# Side-chain mutations in a minibinder for Bdellovibrio excinuclease ABC subunit A

Target, excinuclease ABC subunit A from Bdellovibrio: MKSLILASLLIGSSAFADTTLFNCVVPAQTPSVKATVVLADDQSADFVTLTVVEKKGTSTFFFQGDKGSVTEQVKAGSLQFLAMTEQSAQGADGVIVNTGLFSINADQKGAFSGLLLAKGNIYPLSCSK

Starting minibinder, 66 residues: MSRLQRLFREVERVAEEVQEEAEKAGEEEVGVDFSDLRYEDYPSPEDFLVAVIEVLRRELEERRRR

The site was a largely hydrophobic surface of target strands and adjoining loops. On binder helix 1, F8 lay against target Q80, F81, L82 and L101, R9 and E12 made hydrogen bonds, and A15, V18 and Q19 gathered around target I122. In the binder loop, V30 and V32 paired backbone to backbone with target I122 and G120, while F48 and L49 of helix 2 met target L82.

All structures and effects on binding described here were computed, not measured. Each step mutated the best design so far, called the parent.

1. The predicted interaction suffered when F8Y, R9L and G31L were introduced together. In the parent, F8 had rested on the target strands, R9 had hydrogen-bonded to target N105, and loop residue G31 had grazed target G120 and N121. The variant could not be placed reliably, and no single mutation could be blamed.

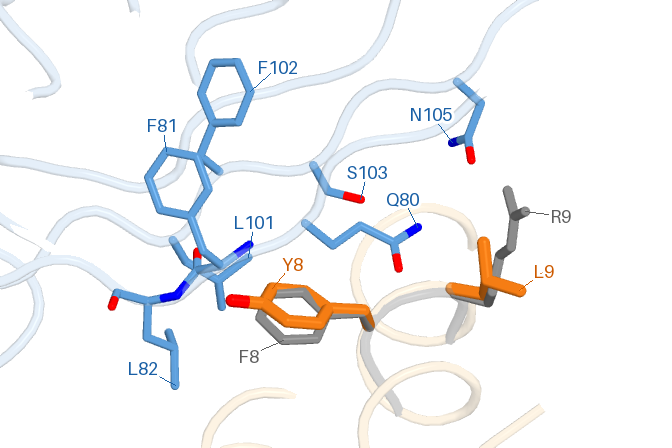
F8Y and R9L overlaid on the parent's pose near target Q80, L82, L101 and N105, with old side chains gray, new ones orange and target residues blue. Dashes in these pictures mark polar contacts in a single prediction; the text goes by what most predictions agree on, which may be fewer bonds.

2. The binder loop was modified through F34V, and predicted affinity fell. F34 had lightly touched target I96 and L117, whereas the valine variant had no dependable binding mode. The large ring may have filled space or supported the loop in a way that valine could not.

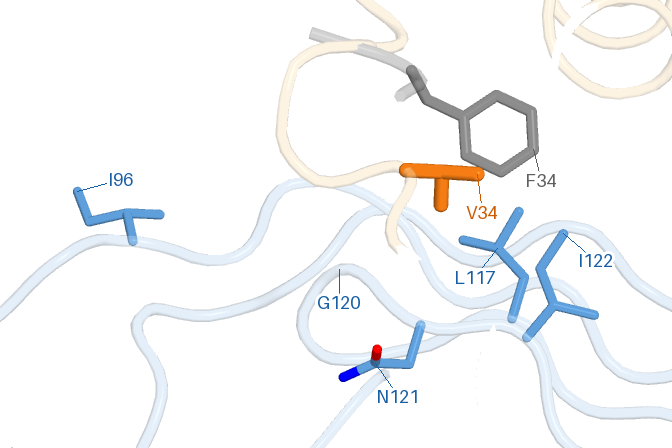
F34V beside target I96 and L117.

3. A15K made predicted binding weaker. The alanine methyl group on helix 1 had sat against target I122, and with lysine the complex became uncertain. A long, charged side chain probably fitted poorly in this close, nonpolar space.

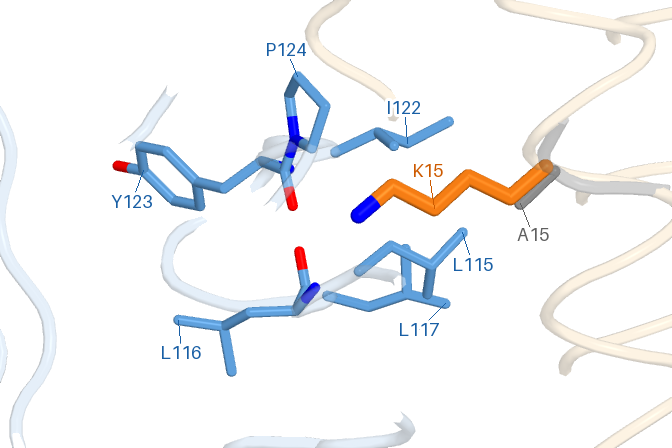
A15K overlaid on the parent's pose near target L115, L117 and I122.

4. The modelled interaction benefited greatly from S35K, Y39E and P45E, and this variant became the parent. In the loop, position 35 made no lasting target contact before or after, while E39 kept the tyrosine's contact with target L82 but lost target M84. On helix 2, E45 packed against target L82, which proline had only brushed. Closer packing or a changed local backbone may have helped, but the mutations were not tested separately.

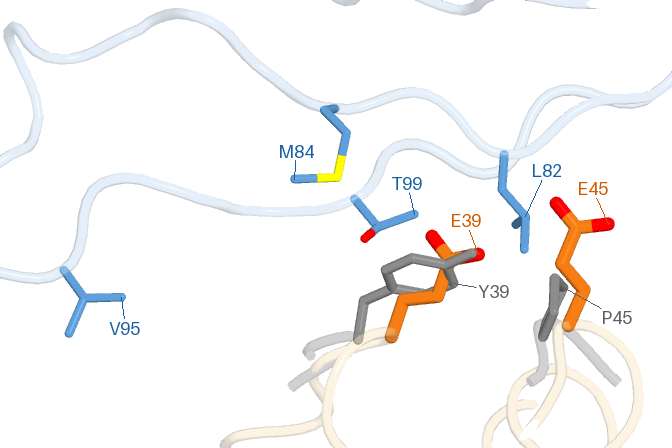
Y39E and P45E near target L82 and M84.

5. With the loop mutation E29V, computed affinity fell sharply. E29 had made no persistent target contact. Valine grazed target Q29 and N121, and binder R9 gained a hydrogen bond to target N105. These contacts did not explain the loss.

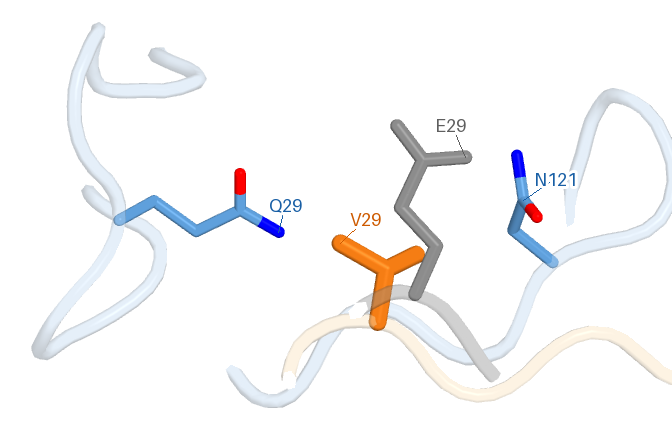
E29V beside target Q29 and N121.

6. V11L made modelled binding weaker. On helix 1, valine had touched target L101 and L117, but leucine kept only L117. Target L101 also lost binder F8 and L49 and met F48 and V52 instead, suggesting that the extra bulk shifted how both helices sat.

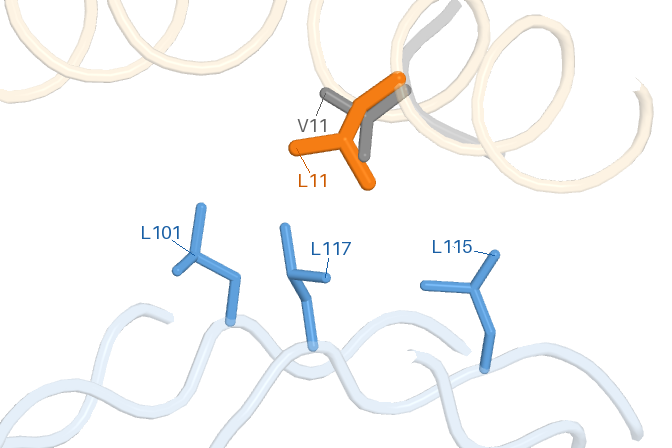
V11L among target L101, L115 and L117.

7. The predicted interaction between the target and the E12K variant suffered badly. From helix 1, glutamate had hydrogen-bonded to target S103 and N105 and packed against S103 and L115. Lysine retained only the contact with target L115. A carboxylate can accept hydrogen bonds from serine and asparagine, whereas an ammonium group can only donate them, which probably accounted for the difference.

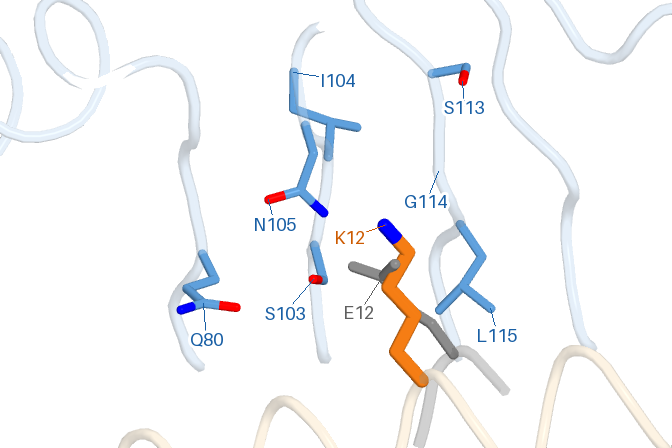
E12K near target S103, N105 and L115.

8. When the binder was modified through F8N, its expected affinity dropped steeply. The phenyl ring had covered target Q80, F81, L82 and L101, and no convincing complex emerged with asparagine. A small polar amide presumably could not replace that broad nonpolar surface.

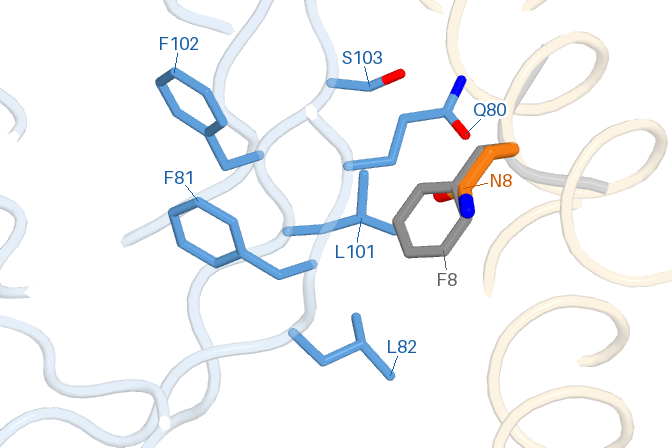
F8N overlaid on the parent's pose near target Q80, F81, L82 and L101.

9. A15I made predicted binding much weaker. Alanine had fitted against target I122, while the isoleucine variant had no reliable placement. Since both lysine and a hydrophobic replacement fared poorly, size was probably the main constraint at this position.

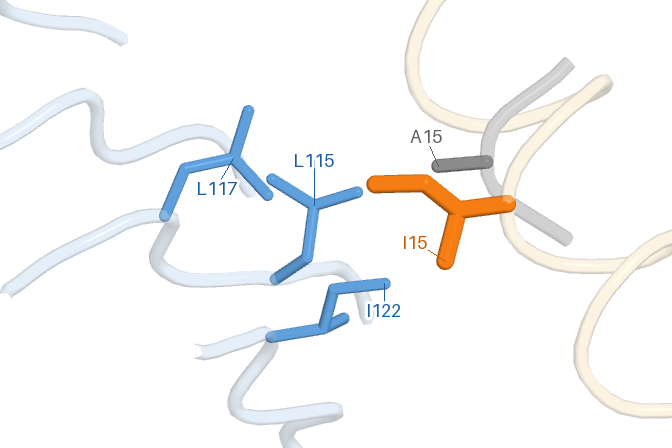
A15I beside target L115, L117 and I122.

10. The computed interaction was essentially unaffected by R9K, and the parent was retained. In this parent, arginine only skimmed target Q80 and N105, whereas lysine formed a hydrogen bond to N105. Such a bond may add little where water competes for the same groups.

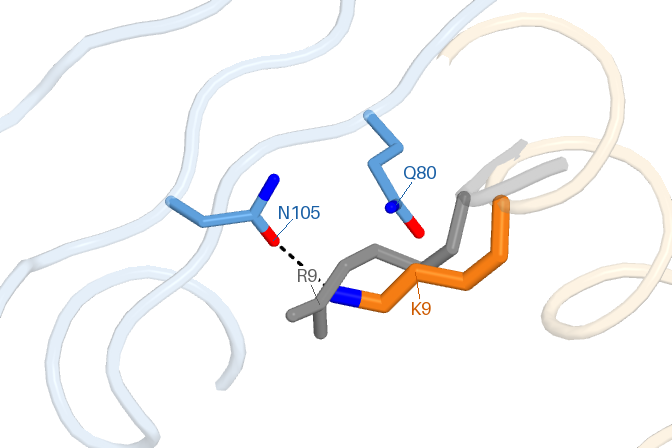
R9K near target Q80 and N105.

11. The binder received A15I, L49V and V52F together, and its predicted affinity fell sharply. Beforehand, A15 had met target I122, and on helix 2, L49 had lain against target L82 and L101 while V52 grazed target L101 and L117. The variant's placement was uncertain. A15I alone had been very unfavorable, so the helix 2 mutations could not be judged.

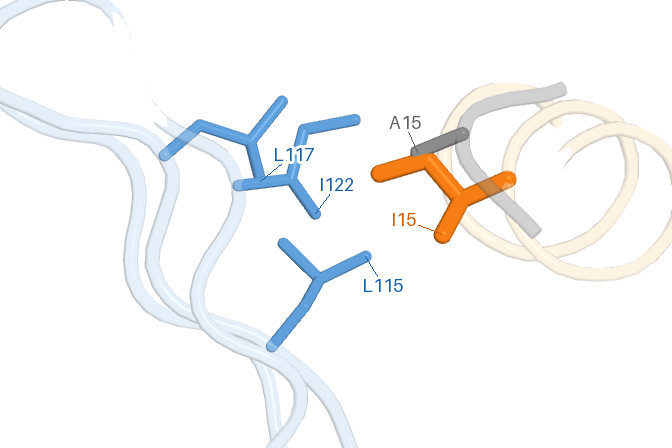
A15I of the combined variant, near target L115, L117 and I122.

12. F8W made predicted binding stronger and was carried forward. Tryptophan kept the contacts with target Q80, F81, L82 and L101 and extended to F102 and S103. Elsewhere, binder F34 gained target I96, and binder F48 and V52 replaced V11 and L49 against target L101; V11 also lost target L117. The larger indole probably covered the strands more fully, although the surrounding rearrangement may have contributed.

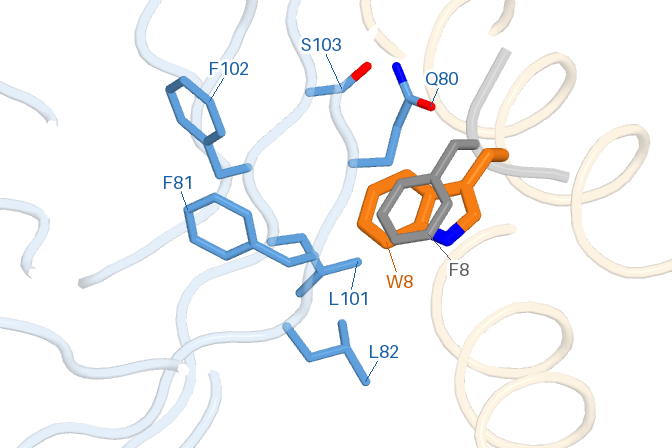
F8W with target Q80, F81, L82, L101, F102 and S103.

13. The modelled interaction suffered severely with R9P, D33N and D36G. The original contacts had all been light: R9 with target N105, and loop residues D33 with target G94 and D36 with target V95 and V97. No trustworthy complex was obtained. Proline may have disrupted helix 1, but the loop mutations could also have mattered.

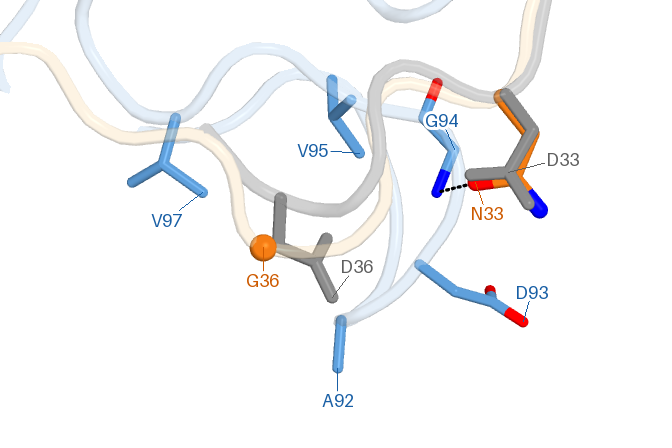
D33N and D36G near target G94, V95 and V97.

14. Helix 1 was modified through Q19I, and computed affinity rose, giving a new parent. Glutamine had touched target I122; isoleucine kept this contact and also reached target P124. A branched hydrocarbon probably matched these nonpolar neighbors better than an amide did.

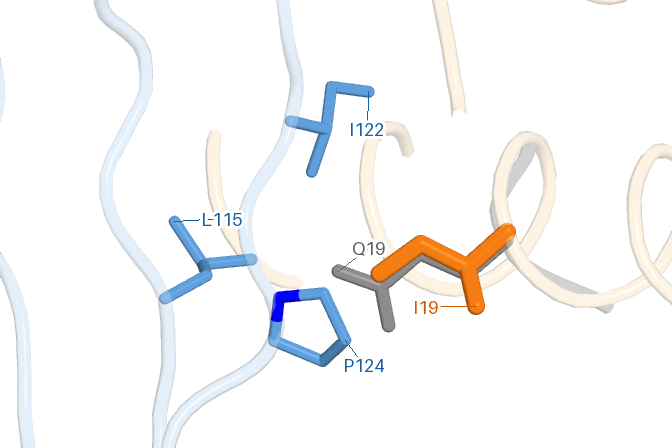
Q19I beside target L115, I122 and P124.

15. I19N made expected binding far weaker. Isoleucine had spanned target I122 and P124, whereas the asparagine variant could not be positioned with confidence. The two side chains are of broadly similar size, so this result, like the comparison with glutamine, suggested a preference for nonpolar character.

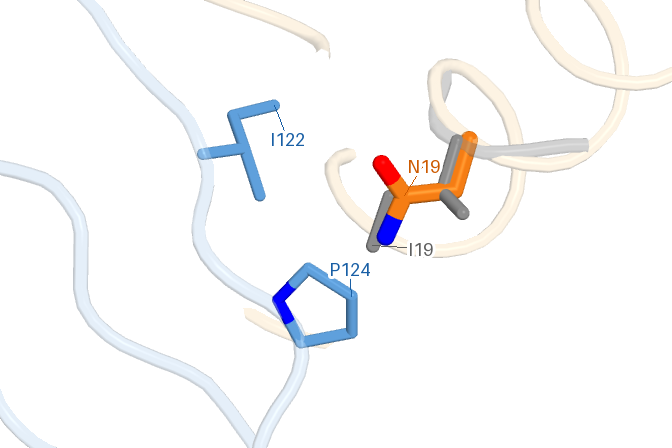
I19N overlaid on the parent's pose near target I122 and P124.

16. The predicted interaction suffered when F34V was tried in the current parent. Phenylalanine now lay against target V95, I96 and L117, and valine reached only I96. Binder W8 also lost target F102, and target L101 exchanged binder F48 for V11. As in step 2, valine appeared too small, here failing to bridge the target's loop and strand.

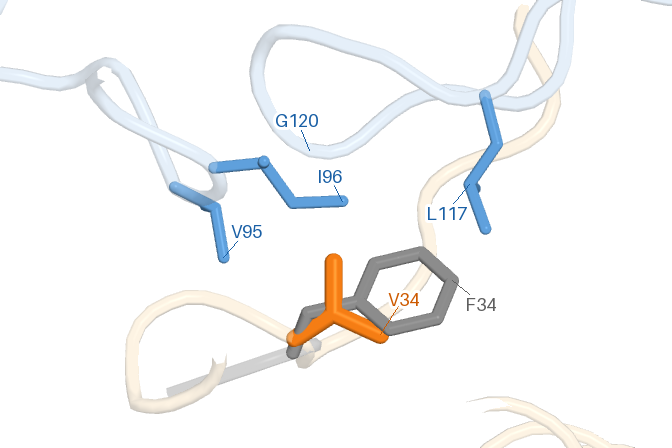
F34V among target V95, I96 and L117.

17. With E29Q, R38Y and E45S, modelled affinity fell steeply. In the parent's loop, E29 had brushed target N121 and R38 had rested on target V97, while E45 of helix 2 met target L82. The variant had no well-defined binding mode, and the individual effects remained unresolved.

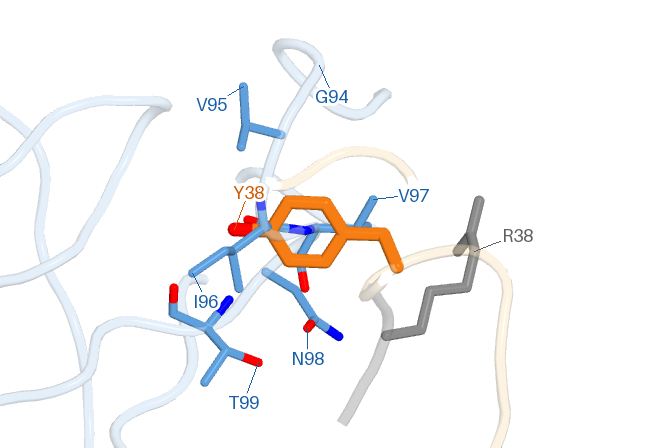
R38Y overlaid on the parent's pose near target V95, I96 and V97.

The best design came from step 14. It carried F8W, Q19I, S35K, Y39E and P45E and was predicted to bind far better than the starting minibinder.

Final sequence: MSRLQRLWREVERVAEEVIEEAEKAGEEEVGVDFKDLREEDYPSEEDFLVAVIEVLRRELEERRRR

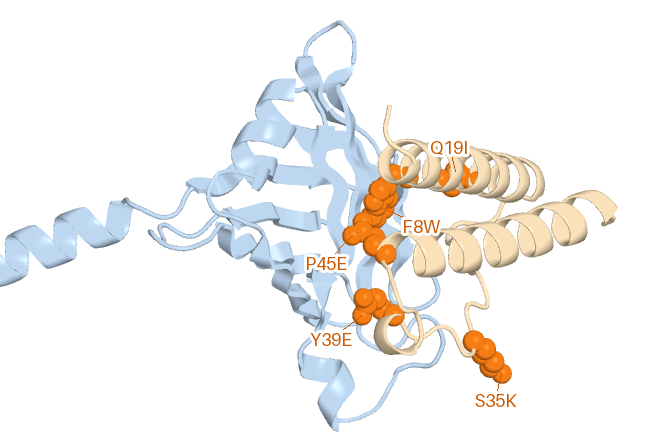
The final complex, with the target pale blue, the binder pale orange and side chains that differ from the start as orange spheres.

Overall, the predictions favored a binder whose first helix presented a large aromatic at position 8, best tryptophan, to the patch around target L82 and L101, and a hydrogen-bond acceptor, E12, to target S103 and N105. Around target I122 they favored a small A15 and a nonpolar I19, and near target V95, I96 and L117 they preferred the ring of F34. The final interface also included binder V18, the backbone pairing of V30 and V32, and packing by R38, E45, F48 and V52, although none of these was tested alone. K35, E39 and E45 were supported only as a group.

The predictions disfavored extra bulk at binder positions 11 and 15, asparagine at 8 or 19, lysine at 12, and valine at 34 or, for reasons the contacts left unclear, at 29.